Engineer: The target is a ferrous iron transporter FeoA-like domain-containing protein, with this sequence: MTLANASANSTYIISSVQPTEAGMKDFLFTLGCYPGEKVTVISRLSGNHIINVKNARYSLDDRLAAAIHITSESAKSALDSALKVG

The starting binder is a nanobody, numbered sequentially along its chain: QVQLQESGGGLVQPGGSLRLSCAASGFTSDNYALSWVRQAPGEGREWVSYIVVRLGFIYYADSVKGRFTIARDNVKNTLYLLMDSLKSDDTAVYYCARNKEYRGIIALGGDPDVWGQGTQVTVSS

How does it sit on the target?

Analyst: It has no reliable pose, so its contacts are unknown. All structures and binding outcomes here are computed predictions, not measurements.

Engineer: What does I105→L/I106→Q do in the binder's CDR3 loop?

Analyst: That variant is predicted to bind worse than the start. Its placement is also uncertain, so no contacts explain the cost of replacing these isoleucines.

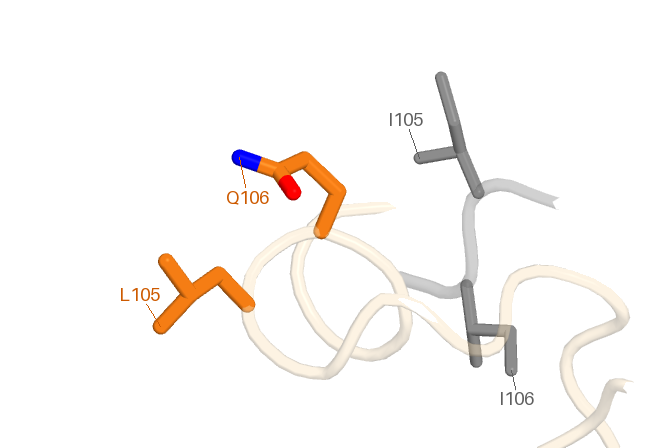
I105→L/I106→Q, with the old binder overlaid on the new pose, shows old side chains in gray and new in orange, while target residues, blue elsewhere, are too distant to draw. Each close-up shows one of several predicted models, with close polar atoms joined by dashes; the description keeps to bonds found in a majority of the models.

Engineer: And Y102→Q/G104→I, in the same loop?

Analyst: The modelled interface deteriorates. An aromatic ring and a flexible glycine go together, and without a settled pose neither loss can be singled out.

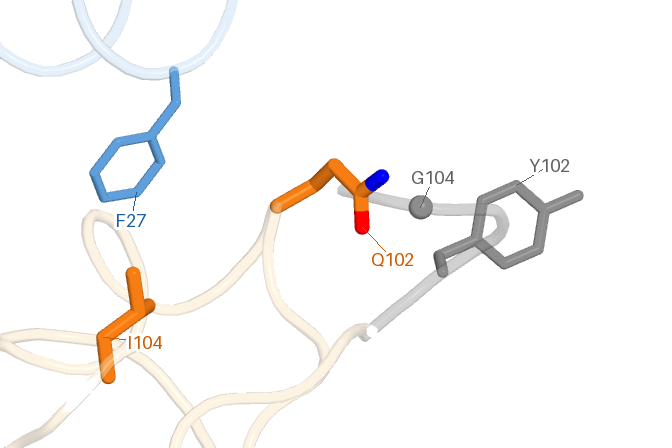
Y102→Q/G104→I is shown with target F27, the old binder overlaid on the new pose.

Engineer: What about L55→V/G104→P, which also involves CDR2?

Analyst: The pair is expected to reduce affinity relative to the start. Valine is shorter than leucine and proline restricts the backbone, but the pose remains too uncertain to explain the result.

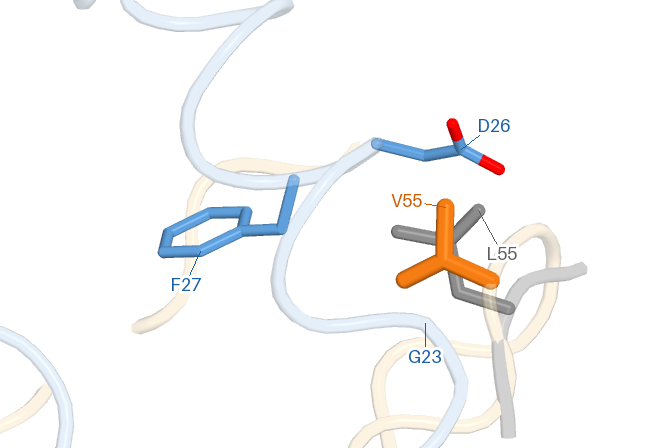
L55→V is shown with target G23, D26 and F27, the old binder overlaid on the new pose.

Engineer: How does F57→D/G104→N fare, making both loops more polar?

Analyst: It is predicted to be damaging, again with no dependable contacts to interpret. The start remains the best design so far.

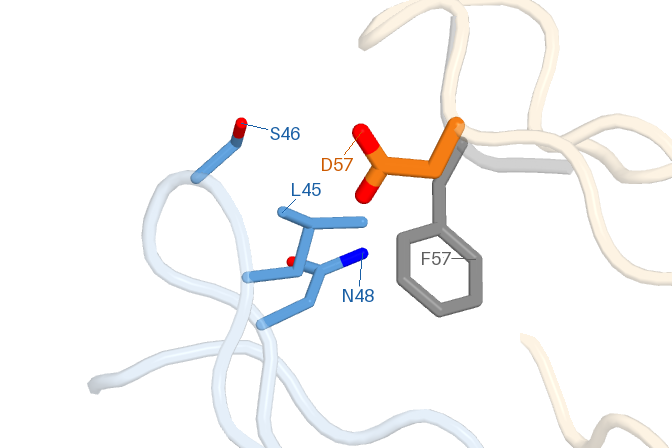
F57→D is shown with target L45, S46 and N48, the old binder overlaid on the new pose.

Engineer: R54→K/I105→A keeps a positive charge in CDR2 and trims a side chain in CDR3. What happens?

Analyst: The modelled interface improves, and both swaps carry forward. There is now a defined pose, with binder K54 grazing target N48 and binder A105 resting against F27 in a target helix. A small side chain may let CDR3 settle closer, though either swap could be responsible.

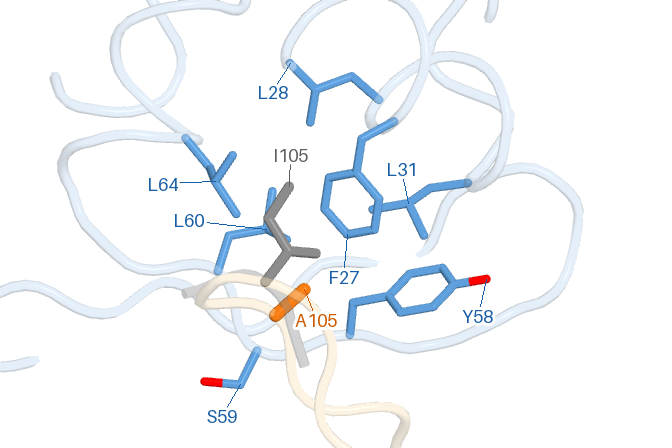
I105→A is shown among target F27, L31, Y58 and L60.

Engineer: On that background, what about G109→E? This CDR3 glycine has no consistent contact with the target.

Analyst: It is expected to enhance affinity, giving a new best design so far. E109 lies against R57 on a target strand and forms a salt bridge with it, a plausible advantage over glycine.

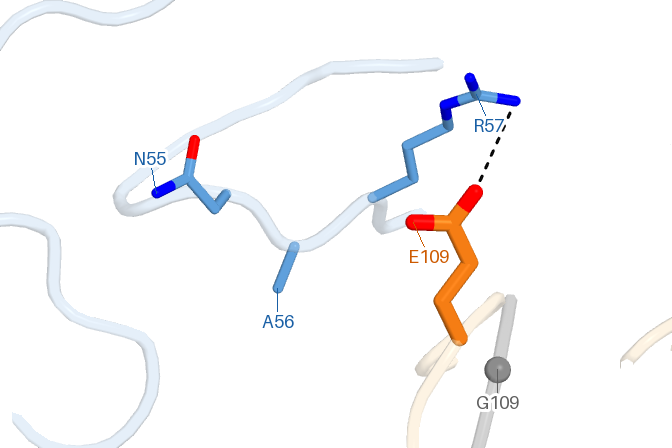
G109→E is shown beside target N55, A56 and R57.

Engineer: Then L55→S/E109→Q changes that glutamate along with a leucine touching target L45, N48 and I50. How does it compare?

Analyst: It is predicted to bind far better, and both swaps are kept. S55 still meets L45 and N48 but leaves I50. Q109 has no persistent contact, and binder Y59 also loses its contact with target R57. These losses do not explain the gain. A small polar serine may fit beside N48 more comfortably than leucine, but the swaps are not separated. Evidently this design can do without the salt bridge.

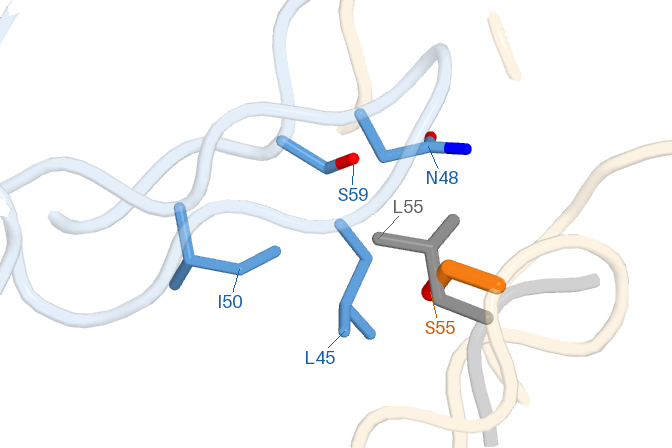
L55→S is shown with target L45, N48, I50 and S59.

Engineer: What of S55→I/G104→Q? The serine sits against target L45 and N48, and the glycine shares a backbone hydrogen bond with target D61.

Analyst: The modelled interface deteriorates sharply, and the binder can no longer be placed reliably. Both positions gain bulk, so crowding at either is possible. S55 and G104 stay.

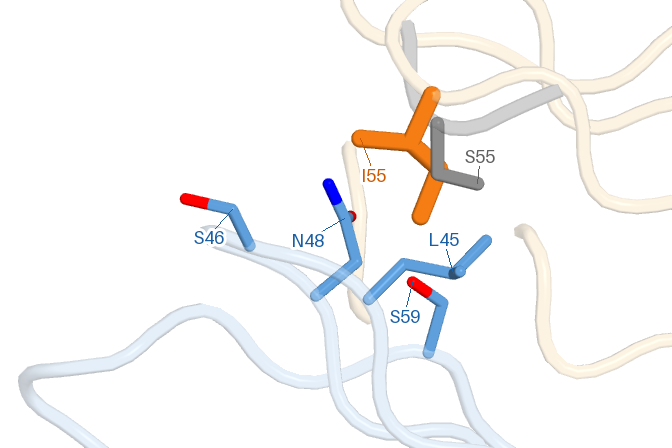
S55→I is shown with target L45, S46, N48 and S59, the variant overlaid on the earlier pose.

Engineer: And R103→P? The arginine hydrogen-bonds to the backbone of target G23 and leans on target F27.

Analyst: That swap is predicted to be severely damaging. P103 only brushes target F27, R63 and L64. Proline cannot donate the hydrogen bond, and its rigid ring may also distort CDR3.

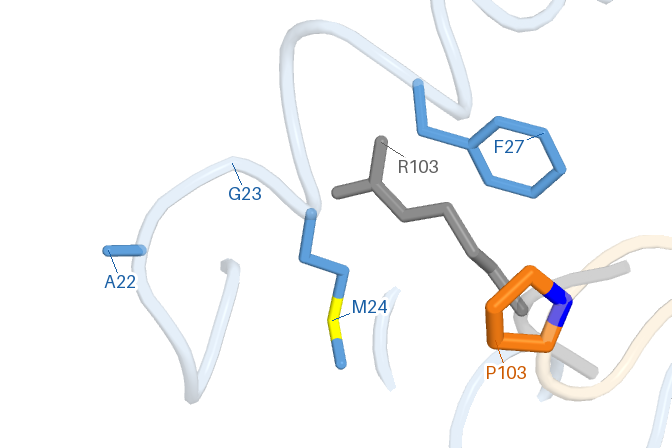
R103→P is shown near target A22, G23, M24 and F27.

Engineer: Its neighbour Y102 also rests on target F27. What does Y102→R do?

Analyst: It is predicted to be tolerated, with essentially no change, so tyrosine stays. R102 makes only glancing contact with F27, suggesting that aromatic packing from this position contributes little.

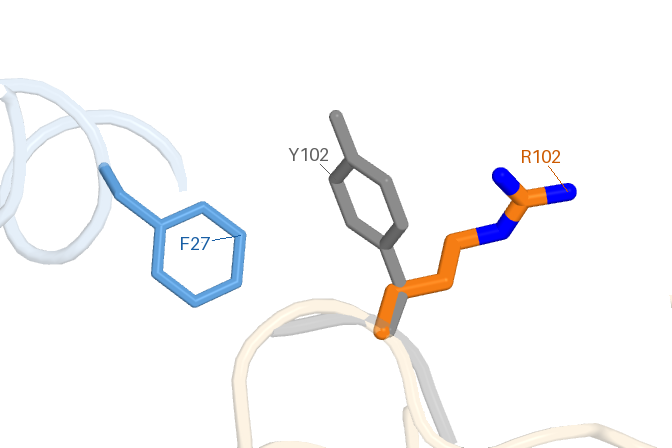
Y102→R is shown beside target F27.

Engineer: How about A107→D, where the alanine touches target Y58?

Analyst: It is predicted to bind about equally well and is not carried forward. D107 keeps the Y58 contact, while binder Q109 now meets target A56 and R57 and hydrogen-bonds to the R57 backbone. Perhaps the cost of partly shielding a charge from water offsets those additions.

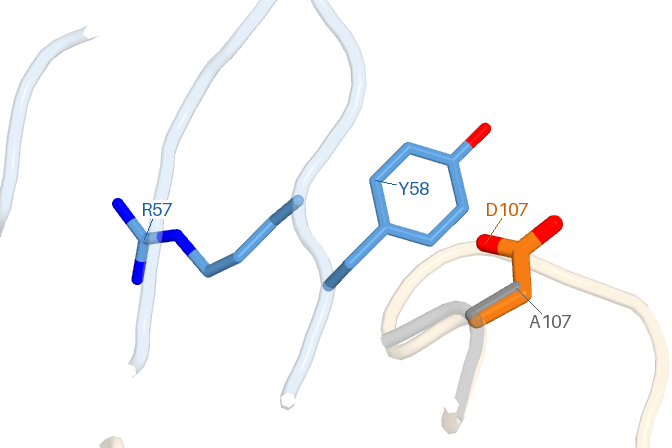
A107→D is shown with target R57 and Y58.

Engineer: What happens with R103→Y/L108→K? R103 contacts target G23 and F27, while L108 lies against target I50, R57, Y58 and S59, with a backbone hydrogen bond to R57.

Analyst: The pair is expected to reduce affinity greatly, and no clear pose survives. Lysine may put a charge where a nonpolar side chain fits, or tyrosine may fail to replace arginine's hydrogen bond.

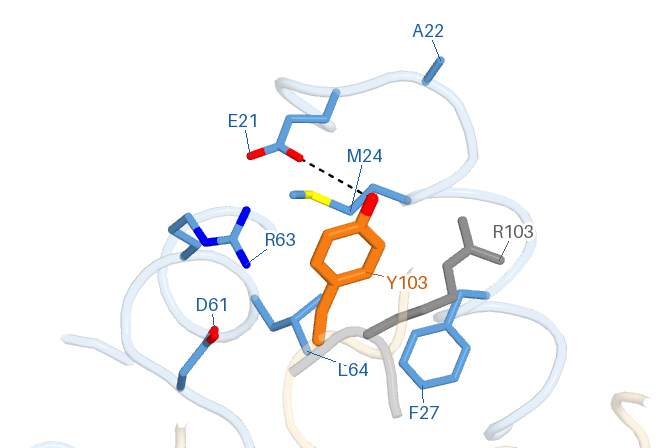
R103→Y is shown among target M24, F27, D61, R63 and L64.

Engineer: And L108→Y alone, at that same patch of target strands?

Analyst: This variant is predicted to bind far worse, and its placement becomes uncertain. Changing this position alone is thus enough to upset the model, probably because the large ring and its hydroxyl do not fit leucine's space.

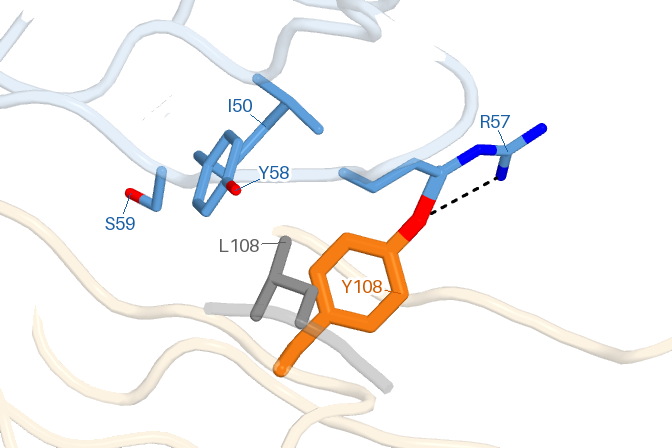
L108→Y is shown with target I50, R57, Y58 and S59.

Engineer: What about R103→N/I106→T? Besides the arginine at target G23 and F27, it changes an isoleucine that packs against target S59 and pairs with its backbone.

Analyst: The modelled interface deteriorates. N103 keeps F27 and gains a hydrogen bond from its backbone to target R63, but the G23 bond is gone. T106 retains the backbone pairing without the packing. Either loss could account for the decline.

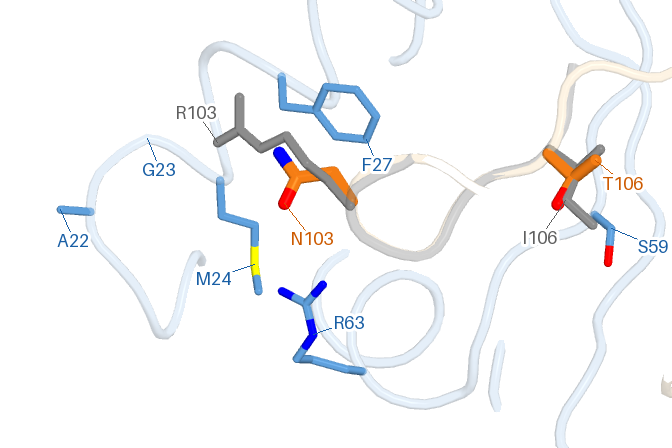
R103→N/I106→T is shown with target G23, F27, S59 and R63.

Engineer: How does G104→R/I106→Y fare? Those residues make the backbone bonds to target D61 and S59, respectively.

Analyst: It is predicted to be highly damaging, leaving no trustworthy pose. The large side chains may keep CDR3 too far away for backbone pairing, though their separate effects are unknown.

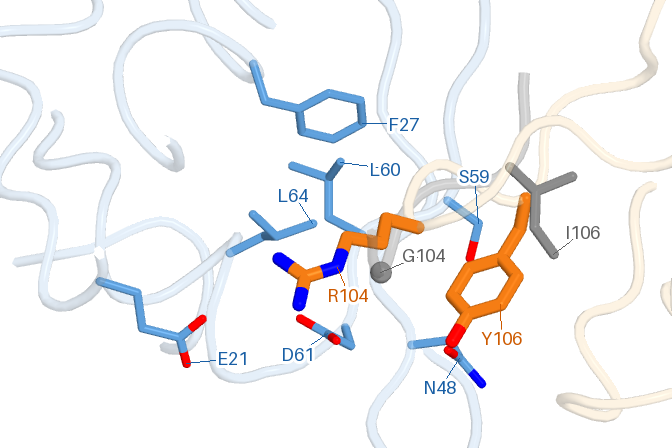
G104→R/I106→Y is shown among target F27, N48, S59, L60 and D61.

Engineer: And L108→M, replacing the leucine against target I50 and R57 through S59 with another nonpolar residue?

Analyst: It is expected to reduce affinity. M108 keeps the same partners and backbone bond, so the contacts offer no explanation. Branched leucine may simply fill the space better than flexible methionine.

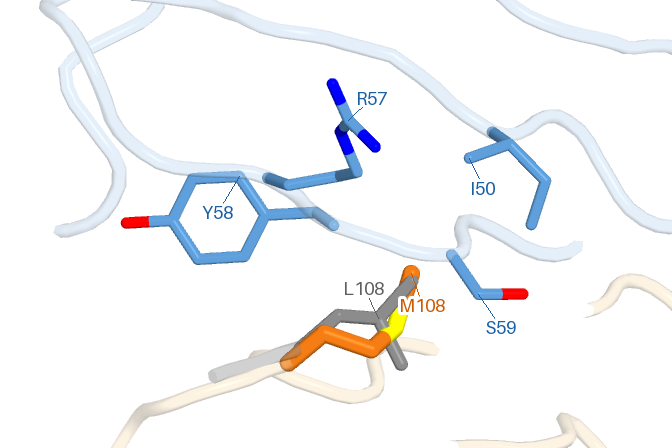
L108→M is shown against target I50, R57, Y58 and S59.

Engineer: Which design ranks highest overall?

Analyst: The one carrying R54→K/L55→S/I105→A/G109→Q, which has a confidently modelled interface and is predicted to bind far better than the start: QVQLQESGGGLVQPGGSLRLSCAASGFTSDNYALSWVRQAPGEGREWVSYIVVKSGFIYYADSVKGRFTIARDNVKNTLYLLMDSLKSDDTAVYYCARNKEYRGAIALQGDPDVWGQGTQVTVSS

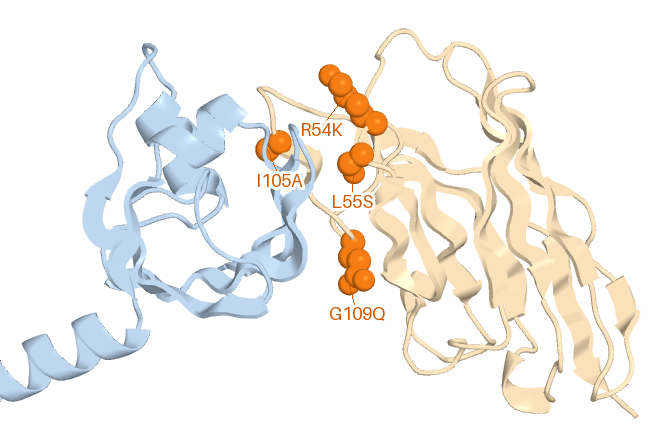
The final complex shows the target in pale blue and the binder in pale orange, with side chains that differ from the start as orange spheres.

Engineer: What does this target want from a binder?

Analyst: The predictions favor a CDR3 running along the target's backbone, with binder G104, I106 and L108 hydrogen-bonded to target D61, S59 and R57, respectively. Binder R103 reaches target G23 and joins Y102 and A105 around target F27. From CDR2, S55 meets target L45 and N48, while F57 covers target I42, S43 and I50.

The clearest side-chain preferences in the binder are leucine at 108, even over methionine, and arginine over proline at 103. Paired swaps suggest keeping 55, 104 and 105 small, 106 as isoleucine and, more tentatively, 57 aromatic. Position 102 accepts arginine, 107 accepts aspartate, and 109 need not form a salt bridge. The predictions argue against stiffening CDR3 at 103 or adding bulk where its backbone meets the target.